Researcher: The target is an AMMECR1 domain-containing protein from Myxococcia.

Target sequence: MSAPAAAAPLGPVERAALLGVARAAVRARLGLGGAPALPAEGPLAAPGGAFVTLRVRGELRGCLGSFAPRGSLAATVAALAAGAATEDPRFPPLRPEELDDLDLHVSIVAPRRPMRDPSELALGRDGVVVELGWHRGALLPQVAVEEGWDAKTFLERTCLKAGLPPGAWRDPQAKVELFAAEEVGPERLDPARPGM

Starting binder: GVEEGKRLFEEIVKAFENGDLEGLAKALKEMIEVVKAMEDQSFSEEASKEVIKVLKKVEKKAEEEGYTEIAELAKKLRKMFEFQLKHGAPPE

The two are predicted to dock like this:
């Protein structure tokens, strides 16, 4: 069987619904609401990987993700959002008082694939993961677009993020992978909506 | 960062092989703090799997010999690596 086709981008209604699922999951994890309602049909019910990023006053506060889909995209995002809030070992569990300053962002990701040649990297579509030795780093496709980078610069910057020299992606021992991604959000949680 | 984590892992391996309990506890504590402090970098999947493998051995031996603190530190660090291996650091 051929590889599955890339999913179509979400429309505005689906994007808002996905962020709503993530918001409800964070709030439920903190004891501030019930479990999120998960759509049974449509693109949010289809399998999908994701990363959920939480920021408080612009600073990273938690992030969890998985490239390997398990169940629906909505279920995946709900679990990752709750986990980002309380299970990221770099941070203490999120406190309800922080919700007023919390921004929530979802990156929908396709499975990683090896980059055999830099010409395979589609700027604006693909993110990059580089590993060499003990080092690992990754950048989302939007970073290259926002910075105006070409593919070579994008690869070099991903190496730098991994703590590697910019040419490390050429090392025969380096593992360079690409992944399509779609960005949803950010969304500020609304403190004026109790029970959310 | 990653290089500090690599050095501490080497210290963990050496202390474990030599039966240096004090050195092992110290290196485990320091490694936990390095991992907690890492925001923008992560360990490769290959390195994480090797660390997990060694920490499982440390944890098992410490439990068998009643070295509760070392067993708890090894378990905590192993779970941190397993968590990161499963979820990863975010792409930016």
């Amino acid at each position: 069987m051929s590889a599955p086709a890339a999913a179509a981008p979400l429309g505005p209604v689906e994007r808002a619904a996905l962020l709503g699922v993530a918001r409800a999951a964070v709030r439920a994890r903190l004891g501030l609401g019930g479990a999120p309602a998960l759509p049974a049909e449509g693109p949010l019910a289809a399998p999908g990987g994701a990363f959920v990023t939480l920021r408080v006053r612009g600073e990273l506060r938690g992030c969890l993700g998985s490239f390997a889909p398990r169940g629906s995209l909505a279920a995946t995002v709900a679990a990752l959002a709750a986990g980002a809030a309380t299970e990221d070992p770099r941070f203490p569990p999120l406190r309800p008082e922080e919700l007023d300053d919390l921004d929530l962002h979802v990156s929908i990701v396709a499975p990683r694939r090896p980059m055999r040649d830099p010409s395979e990297l589609a700027l604006g579509r693909d993110g990059v993961v580089v590993e060499l030795g003990w080092h690992r780093g990754a950048l989302l496709p939007q970073v290259a677009v926002e910075e105006g980078w070409d593919a070579k610069t994008f690869l070099e910057r991903t190496c730098l993020k991994a703590g590697l020299p910019p040419g490390a992606w050429r090392d025969p021992q380096a593992k360079v992978e690409l992944f399509a991604a779609e960005e949803v959000g950010p969304e500020r949680l609304d403190p004026a909506r109790p029970g959310m | 960062g990653v290089e500090e984590g690599k050095r501490l892992f080497e210290e963990i391996v050496k202390a474990f092989e030599n039966g240096d309990l004090e050195g092992l506890a110290k290196a485990l504590k320091e490694m936990i703090e390095v991992v907690k402090a890492m925001e923008d970098q992560s360990f490769s999947e290959e390195a994480s799997k090797e660390v997990i493998k060694v920490l499982k051995k440390v944890e098992k031996k410490a439990e068998e010999e009643g070295y509760t603190e070392i067993a708890e530190l090894a378990k905590k660090l192993r779970k941190m690596f397993e968590f990161q291996l499963k979820h990863g650091a975010p792409p930016e």

Modeller: All structures and mutation effects here are computer predictions, not measurements.

Researcher: The first binder mutant carries Ser42Asp, Phe43Leu and Glu92Leu, all in loops. Originally, Ser42 pairs backbones with target Arg136, Phe43 rests on target Trp134, and Glu92 grazes the area around target Leu140. What happens?

Modeller: Predicted binding is about unchanged, so the starting binder remains the current lead. Asp42 adds a salt bridge to target Arg136, Leu43 keeps the tryptophan contact, and Leu92 meets target Leu140 and Lys161. Why these gains bring no benefit is unclear.

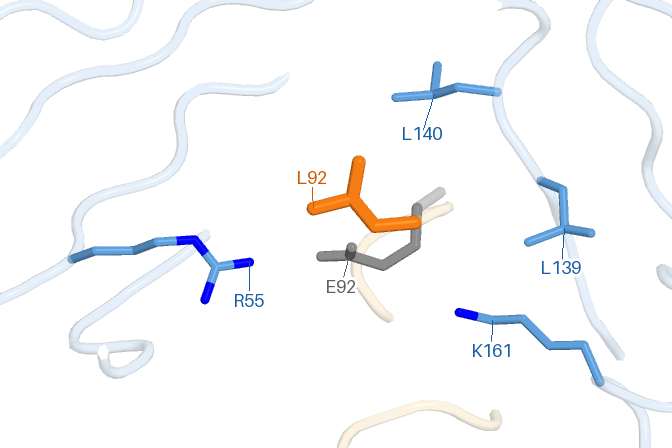
Glu92Leu near target Leu140 and Lys161, with the old side chain gray, the new one orange and target residues blue. These views use one predicted model apiece and draw its polar contacts as dashes; the discussion ignores those that don't recur across predictions.

Researcher: What about Val2Ile, Ser44Met and Ala89Phe? Val2 in helix 1 touches target Trp134 and His135. In the loops, Ser44 hydrogen-bonds to the backbone of target Gly133 and Trp134, and Ala89 brushes target Phe51.

Modeller: This mutant ranks far lower, with no reliable binding position. Methionine lacks serine's hydrogen-bonding hydroxyl, which may matter, but the cause cannot be isolated.

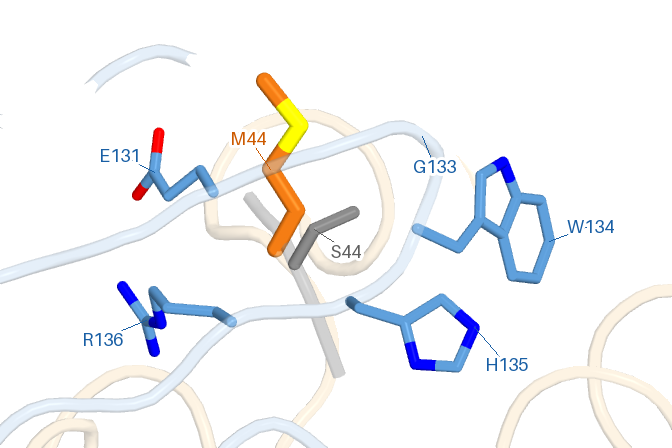
Ser44Met with target Glu131, Gly133 and Trp134.

Researcher: Next come Glu59Gln, Phe83Gln and His87Asn. Glu59 in helix 3 has no lasting target contact. In helix 4, Phe83 lies against target Leu64 and Glu87 through Pro89, while His87 touches target Leu64 and hydrogen-bonds to the Gly65 backbone.

Modeller: The predicted effect is negative. Gln59 stays unengaged, Gln83 only skims its patch, and Asn87 keeps the leucine contact but loses the hydrogen bond. The smaller side chains probably loosen helix 4's hold.

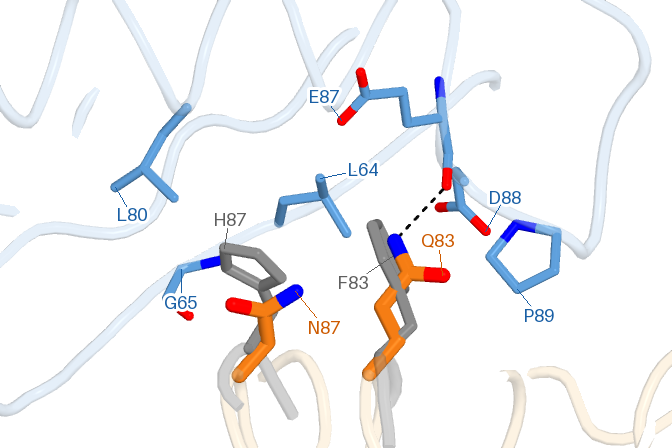
His87Asn and Phe83Gln with target Leu64, Gly65 and Pro89.

Researcher: And Met80Leu with Glu92Tyr? Met80 in helix 4 just reaches target Pro89, and Glu92 sits loosely by target Leu140 and Val143.

Modeller: Predicted binding is improved, making this the current lead. Leu80 has no stable contact, but Tyr92 settles against target Thr53, Arg55, Leu60, Leu140 and Val143, and hydrogen-bonds to Gln142 and, through its backbone, Lys161. A ring with a polar tip plausibly suits this mixed surface, though the two mutations are not separated.

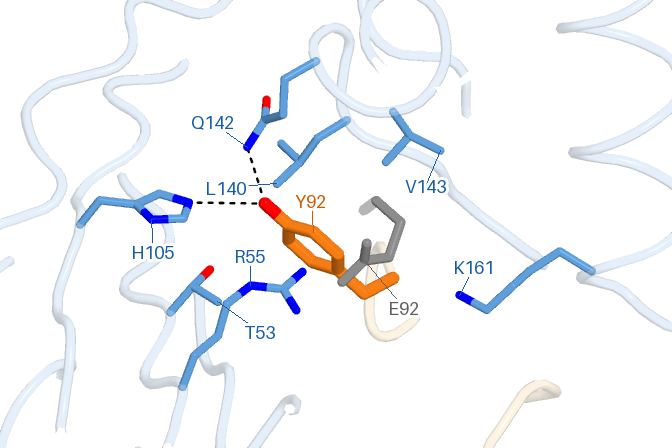
Glu92Tyr among target Thr53, Arg55, Leu140 and Gln142.

Researcher: On that background, how do Asp40Gln, Lys86Tyr and Gly88Trp fare? Loop residue Asp40 touches target Lys161, Lys86 in helix 4 grazes target Gly65 and Ser66, and Gly88 in the tail brushes target Arg136.

Modeller: They are predicted to be neutral and are not kept. Gln40 hydrogen-bonds to target Lys161, Tyr86 stays peripheral, and Trp88 covers a patch including target Phe51, Phe67 and Val129. Binder His87 loses its hydrogen bond, perhaps offsetting the gains.

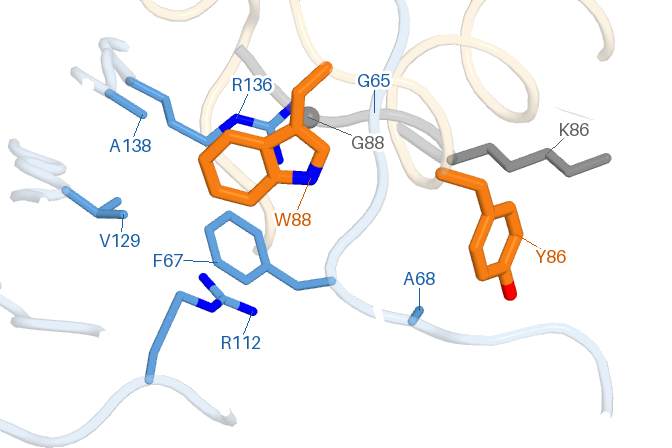
Gly88Trp and Lys86Tyr with target Gly65, Phe67 and Val129.

Researcher: Consider Ala89Ile, Pro91Ser and Tyr92Phe in the tail. Ala89 now touches target Arg136 and Gly137, Pro91 contacts target Phe51 and pairs backbones with Leu140, and Tyr92 bonds to target Gln142.

Modeller: The mutant ranks about level, so the current lead stands. Ile89 and Ser91 make only faint contact, while Phe92 shifts onto target Phe51, Leu140 and Phe179, possibly replacing the proline's hydrophobic packing.

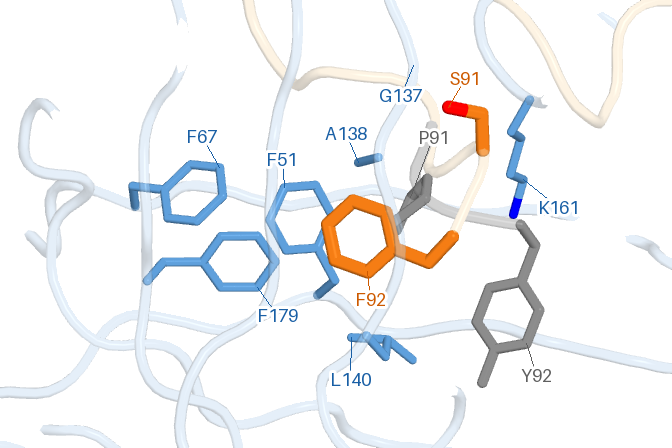
Tyr92Phe and Pro91Ser with target Phe51, Leu140 and Phe179.

Researcher: What of Phe9Glu, Phe83Ser and Ala89Gly? Phe9 in helix 1 leans on target Trp134, Phe83 on target Leu64, Glu87 and Pro89, and Ala89 on target Arg136 and Gly137.

Modeller: Predicted binding is greatly reduced. Glu9 still meets the tryptophan, but Ser83 and Gly89 scarcely reach the target. Lost nonpolar surface is a likely cause, with no single mutation clearly responsible.

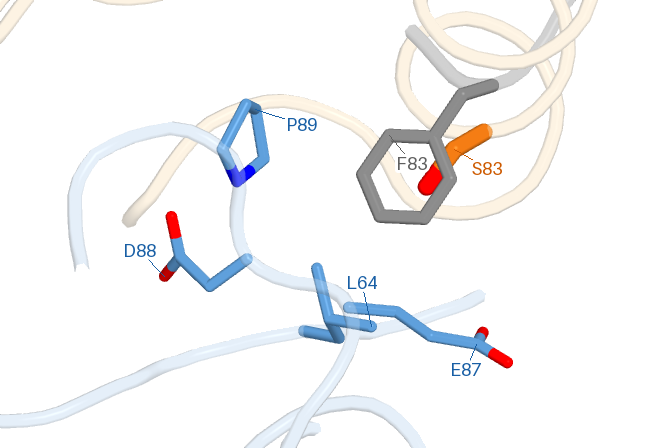
Phe83Ser with target Leu64, Glu87 and Pro89.

Researcher: Then Val2Ile, Phe43Asp and Glu46Asp? Val2 and Phe43 both touch target Trp134, while Glu46 in helix 3 has no regular target partner.

Modeller: By the model, this mutant is less likely to bind. Ile2 and Asp43 keep their partners and Asp46 gains none, so the contacts explain little. A carboxylate may suit the tryptophan less well than a phenyl ring does.

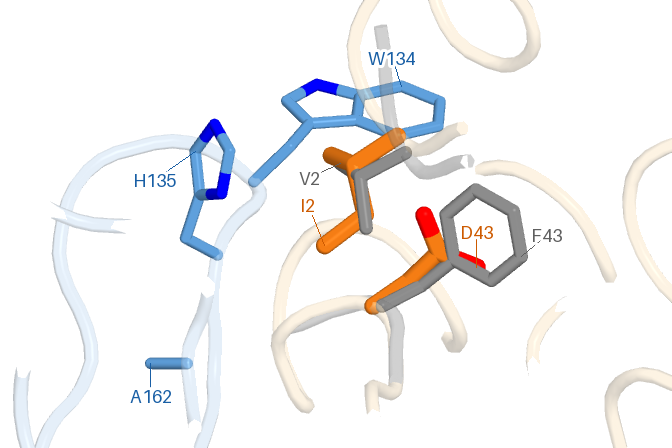
Val2Ile and Phe43Asp beside target Trp134 and His135.

Researcher: How about Phe9Tyr, Glu39Met and Val51Glu? Phe9 and helix 3's Val51 contact target Trp134, and loop residue Glu39 skims target Arg90.

Modeller: The predicted effect is neutral, and none is carried forward. Met39 lies against target Arg90 and Phe91, while Tyr9 and Glu51 still touch the tryptophan. Its surroundings apparently tolerate some polarity, unless the methionine masks a cost.

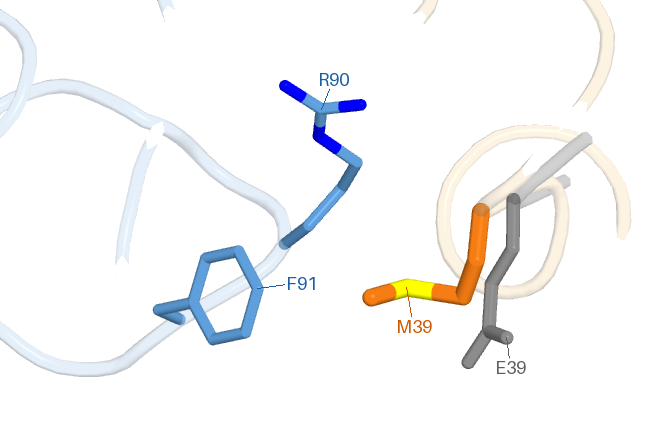
Glu39Met beside target Arg90 and Phe91.

Researcher: Take Gln41Arg, Glu45Lys and Lys86Leu. Loop residue Gln41 touches target Ala162 and Gly163, Glu45 in helix 3 forms salt bridges with target Arg112 and Arg136, and Lys86 grazes target Gly65 and Ser66.

Modeller: That combination is predicted to be deleterious. Arg41 and Leu86 hardly engage, and Lys45 loses both bridges while placing positive charge near target Arg112. The charge reversal probably contributes.

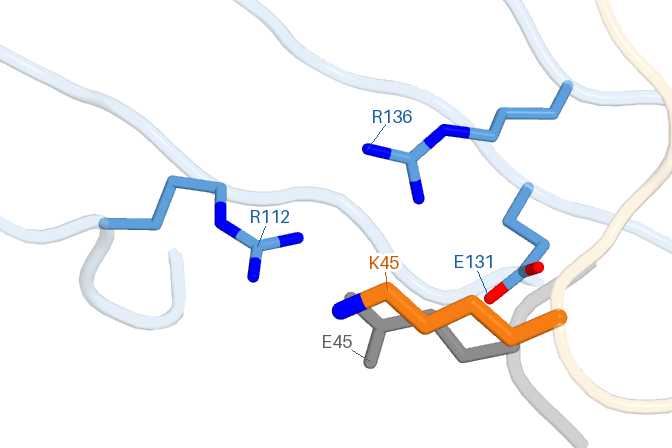
Glu45Lys with target Arg112, Glu131 and Arg136.

Researcher: What follows from Phe83His, Ala89Ile and Pro91Leu? Phe83 contacts target Leu64 and Pro89, Ala89 target Arg136 and Gly137, and Pro91 the patch around target Phe51 and Leu140.

Modeller: The mutant ranks higher and becomes the current lead. His83 retains packing and hydrogen-bonds to the backbone of target Cys63. Ile89 meets target Phe67 and Arg136, and Leu91 meets target Phe51, Leu140 and Phe179. A polar ring and branched hydrophobic side chains seem to fit together here. Ile89 also appears in an earlier neutral mutant, so its value may depend on its neighbours.

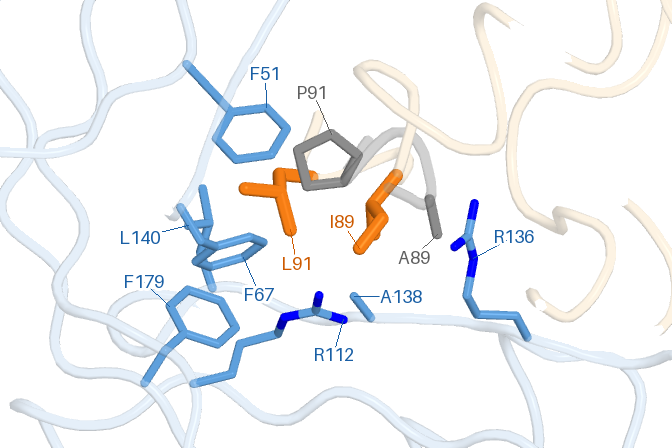
Pro91Leu and Ala89Ile with target Phe51, Phe67, Leu140 and Phe179.

Researcher: And Phe43Ile, His87Arg and Leu91Met? Phe43 touches target Trp134 and bonds through its backbone to Arg136, His87 hydrogen-bonds to target Gly65, and Leu91 sits on target Phe51, Leu140 and Phe179.

Modeller: The predicted effect is strongly negative. Ile43 keeps the tryptophan contact without the backbone bond, and Met91 still covers its patch. Arg87 loses the bonds to target Gly65 and approaches target Arg90, so lost hydrogen bonds and charge repulsion are plausible causes.

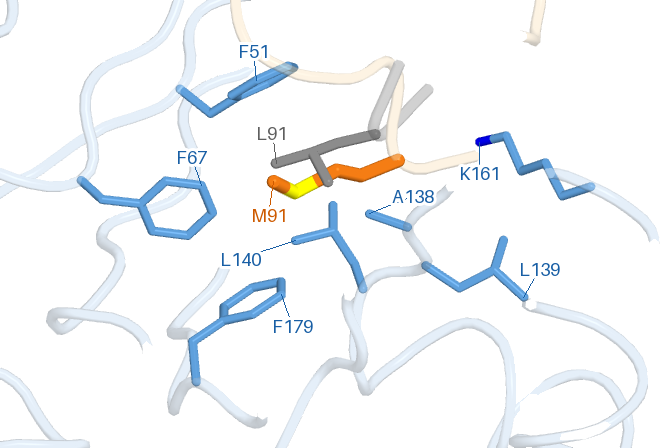
Leu91Met among target Phe51, Phe67, Leu140 and Phe179.

Researcher: What do Glu10Lys, Glu17Lys and Gln84Asn do? Neither helix 1 glutamate contacts the target consistently, and Gln84 in helix 4 bonds through its backbone to target Arg136.

Modeller: They are predicted to be beneficial, and all join the current lead. Asn84 adds a hydrogen bond to target Arg136, as does the backbone of binder Gly88. The shorter amide may fit better beside the arginine, although the lysines, still without steady contacts, could help indirectly.

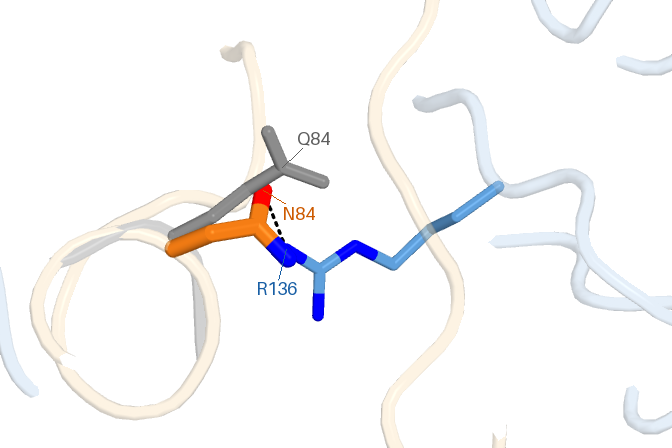
Gln84Asn beside target Arg136.

Researcher: How do Glu3Tyr and Ser42Tyr compare? Glu3 in helix 1 hydrogen-bonds to target His135, and Ser42 now bonds to target Arg136 through both backbone and side chain.

Modeller: Predicted binding is reduced. Both tyrosines touch the same partners and the backbone pairing survives, but the side-chain hydrogen bonds vanish. Binder Asn84 and Gly88 also each lose a bond to target Arg136, suggesting that bulk disturbs this network.

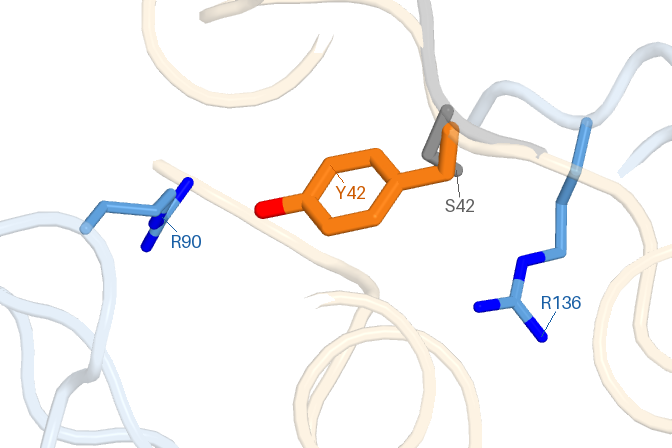
Ser42Tyr with target Arg90 and Arg136.

Researcher: And Lys6Tyr with Ile89Gln? Lys6 in helix 1 lies along target Trp134, and Ile89 nestles among target Phe51, Phe67, Arg112, Val129 and Arg136.

Modeller: This pair ranks lower. Tyr6 keeps the tryptophan contact, but Gln89 leaves its patch to hydrogen-bond with target Arg90, and binder His87, Gly88 and Pro90 lose hydrogen bonds. The tail probably loses a hydrophobic anchor.

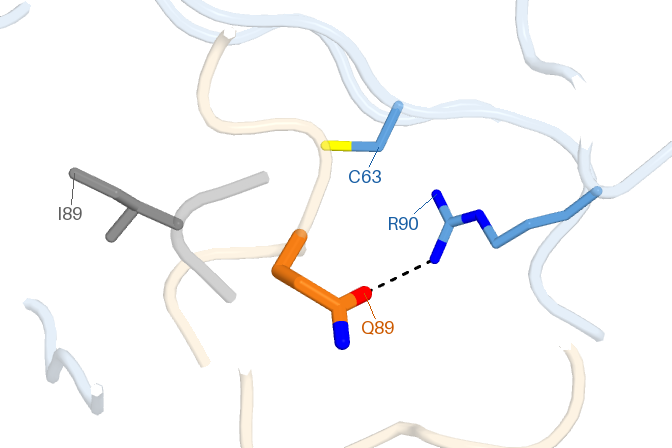
Ile89Gln with target Cys63 and Arg90, the old binder overlaid on the new pose.

Researcher: Which design is best overall?

Modeller: The one carrying Glu10Lys, Glu17Lys, Met80Leu, Phe83His, Gln84Asn, Ala89Ile, Pro91Leu and Glu92Tyr. It ranks far higher than the start, with a confidently predicted interface.

Its sequence is: GVEEGKRLFKEIVKAFKNGDLEGLAKALKEMIEVVKAMEDQSFSEEASKEVIKVLKKVEKKAEEEGYTEIAELAKKLRKLFEHNLKHGIPLY

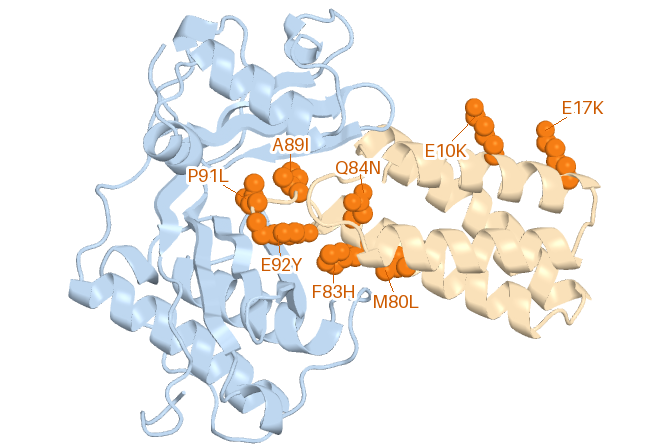
The final complex, with the target pale blue, the binder pale orange and side chains that differ from the start as orange spheres.

Researcher: So what does this target want from a binder?

Modeller: The predictions favor a hydrophobic tail, with binder Ile89 and Leu91 covering target Phe51, Phe67, Leu140 and Phe179, and an aromatic residue at binder position 92. They also favor keeping target Trp134 surrounded, here by binder Val2, Lys6, Phe9, Phe43, Ala47 and Val51.

Polar contacts appear to set the alignment. On the binder, small Ser42 and Ser44 pair with the target backbone, Asn84 bonds to target Arg136, and histidines 83 and 87 combine ring packing with bonds to target Cys63 and Gly65. Binder position 45 seems best left acidic, and in the final design it bridges to target Lys175.

Because the mutations come in groups, what to avoid is inferred. The predictions disfavor binders with bulk at 42 or 44, aspartate at 43, positive charge at 45 or 87, no ring at 83, or glycine or glutamine at 89. Extra contacts alone often bring no predicted gain, especially when existing hydrogen bonds are lost.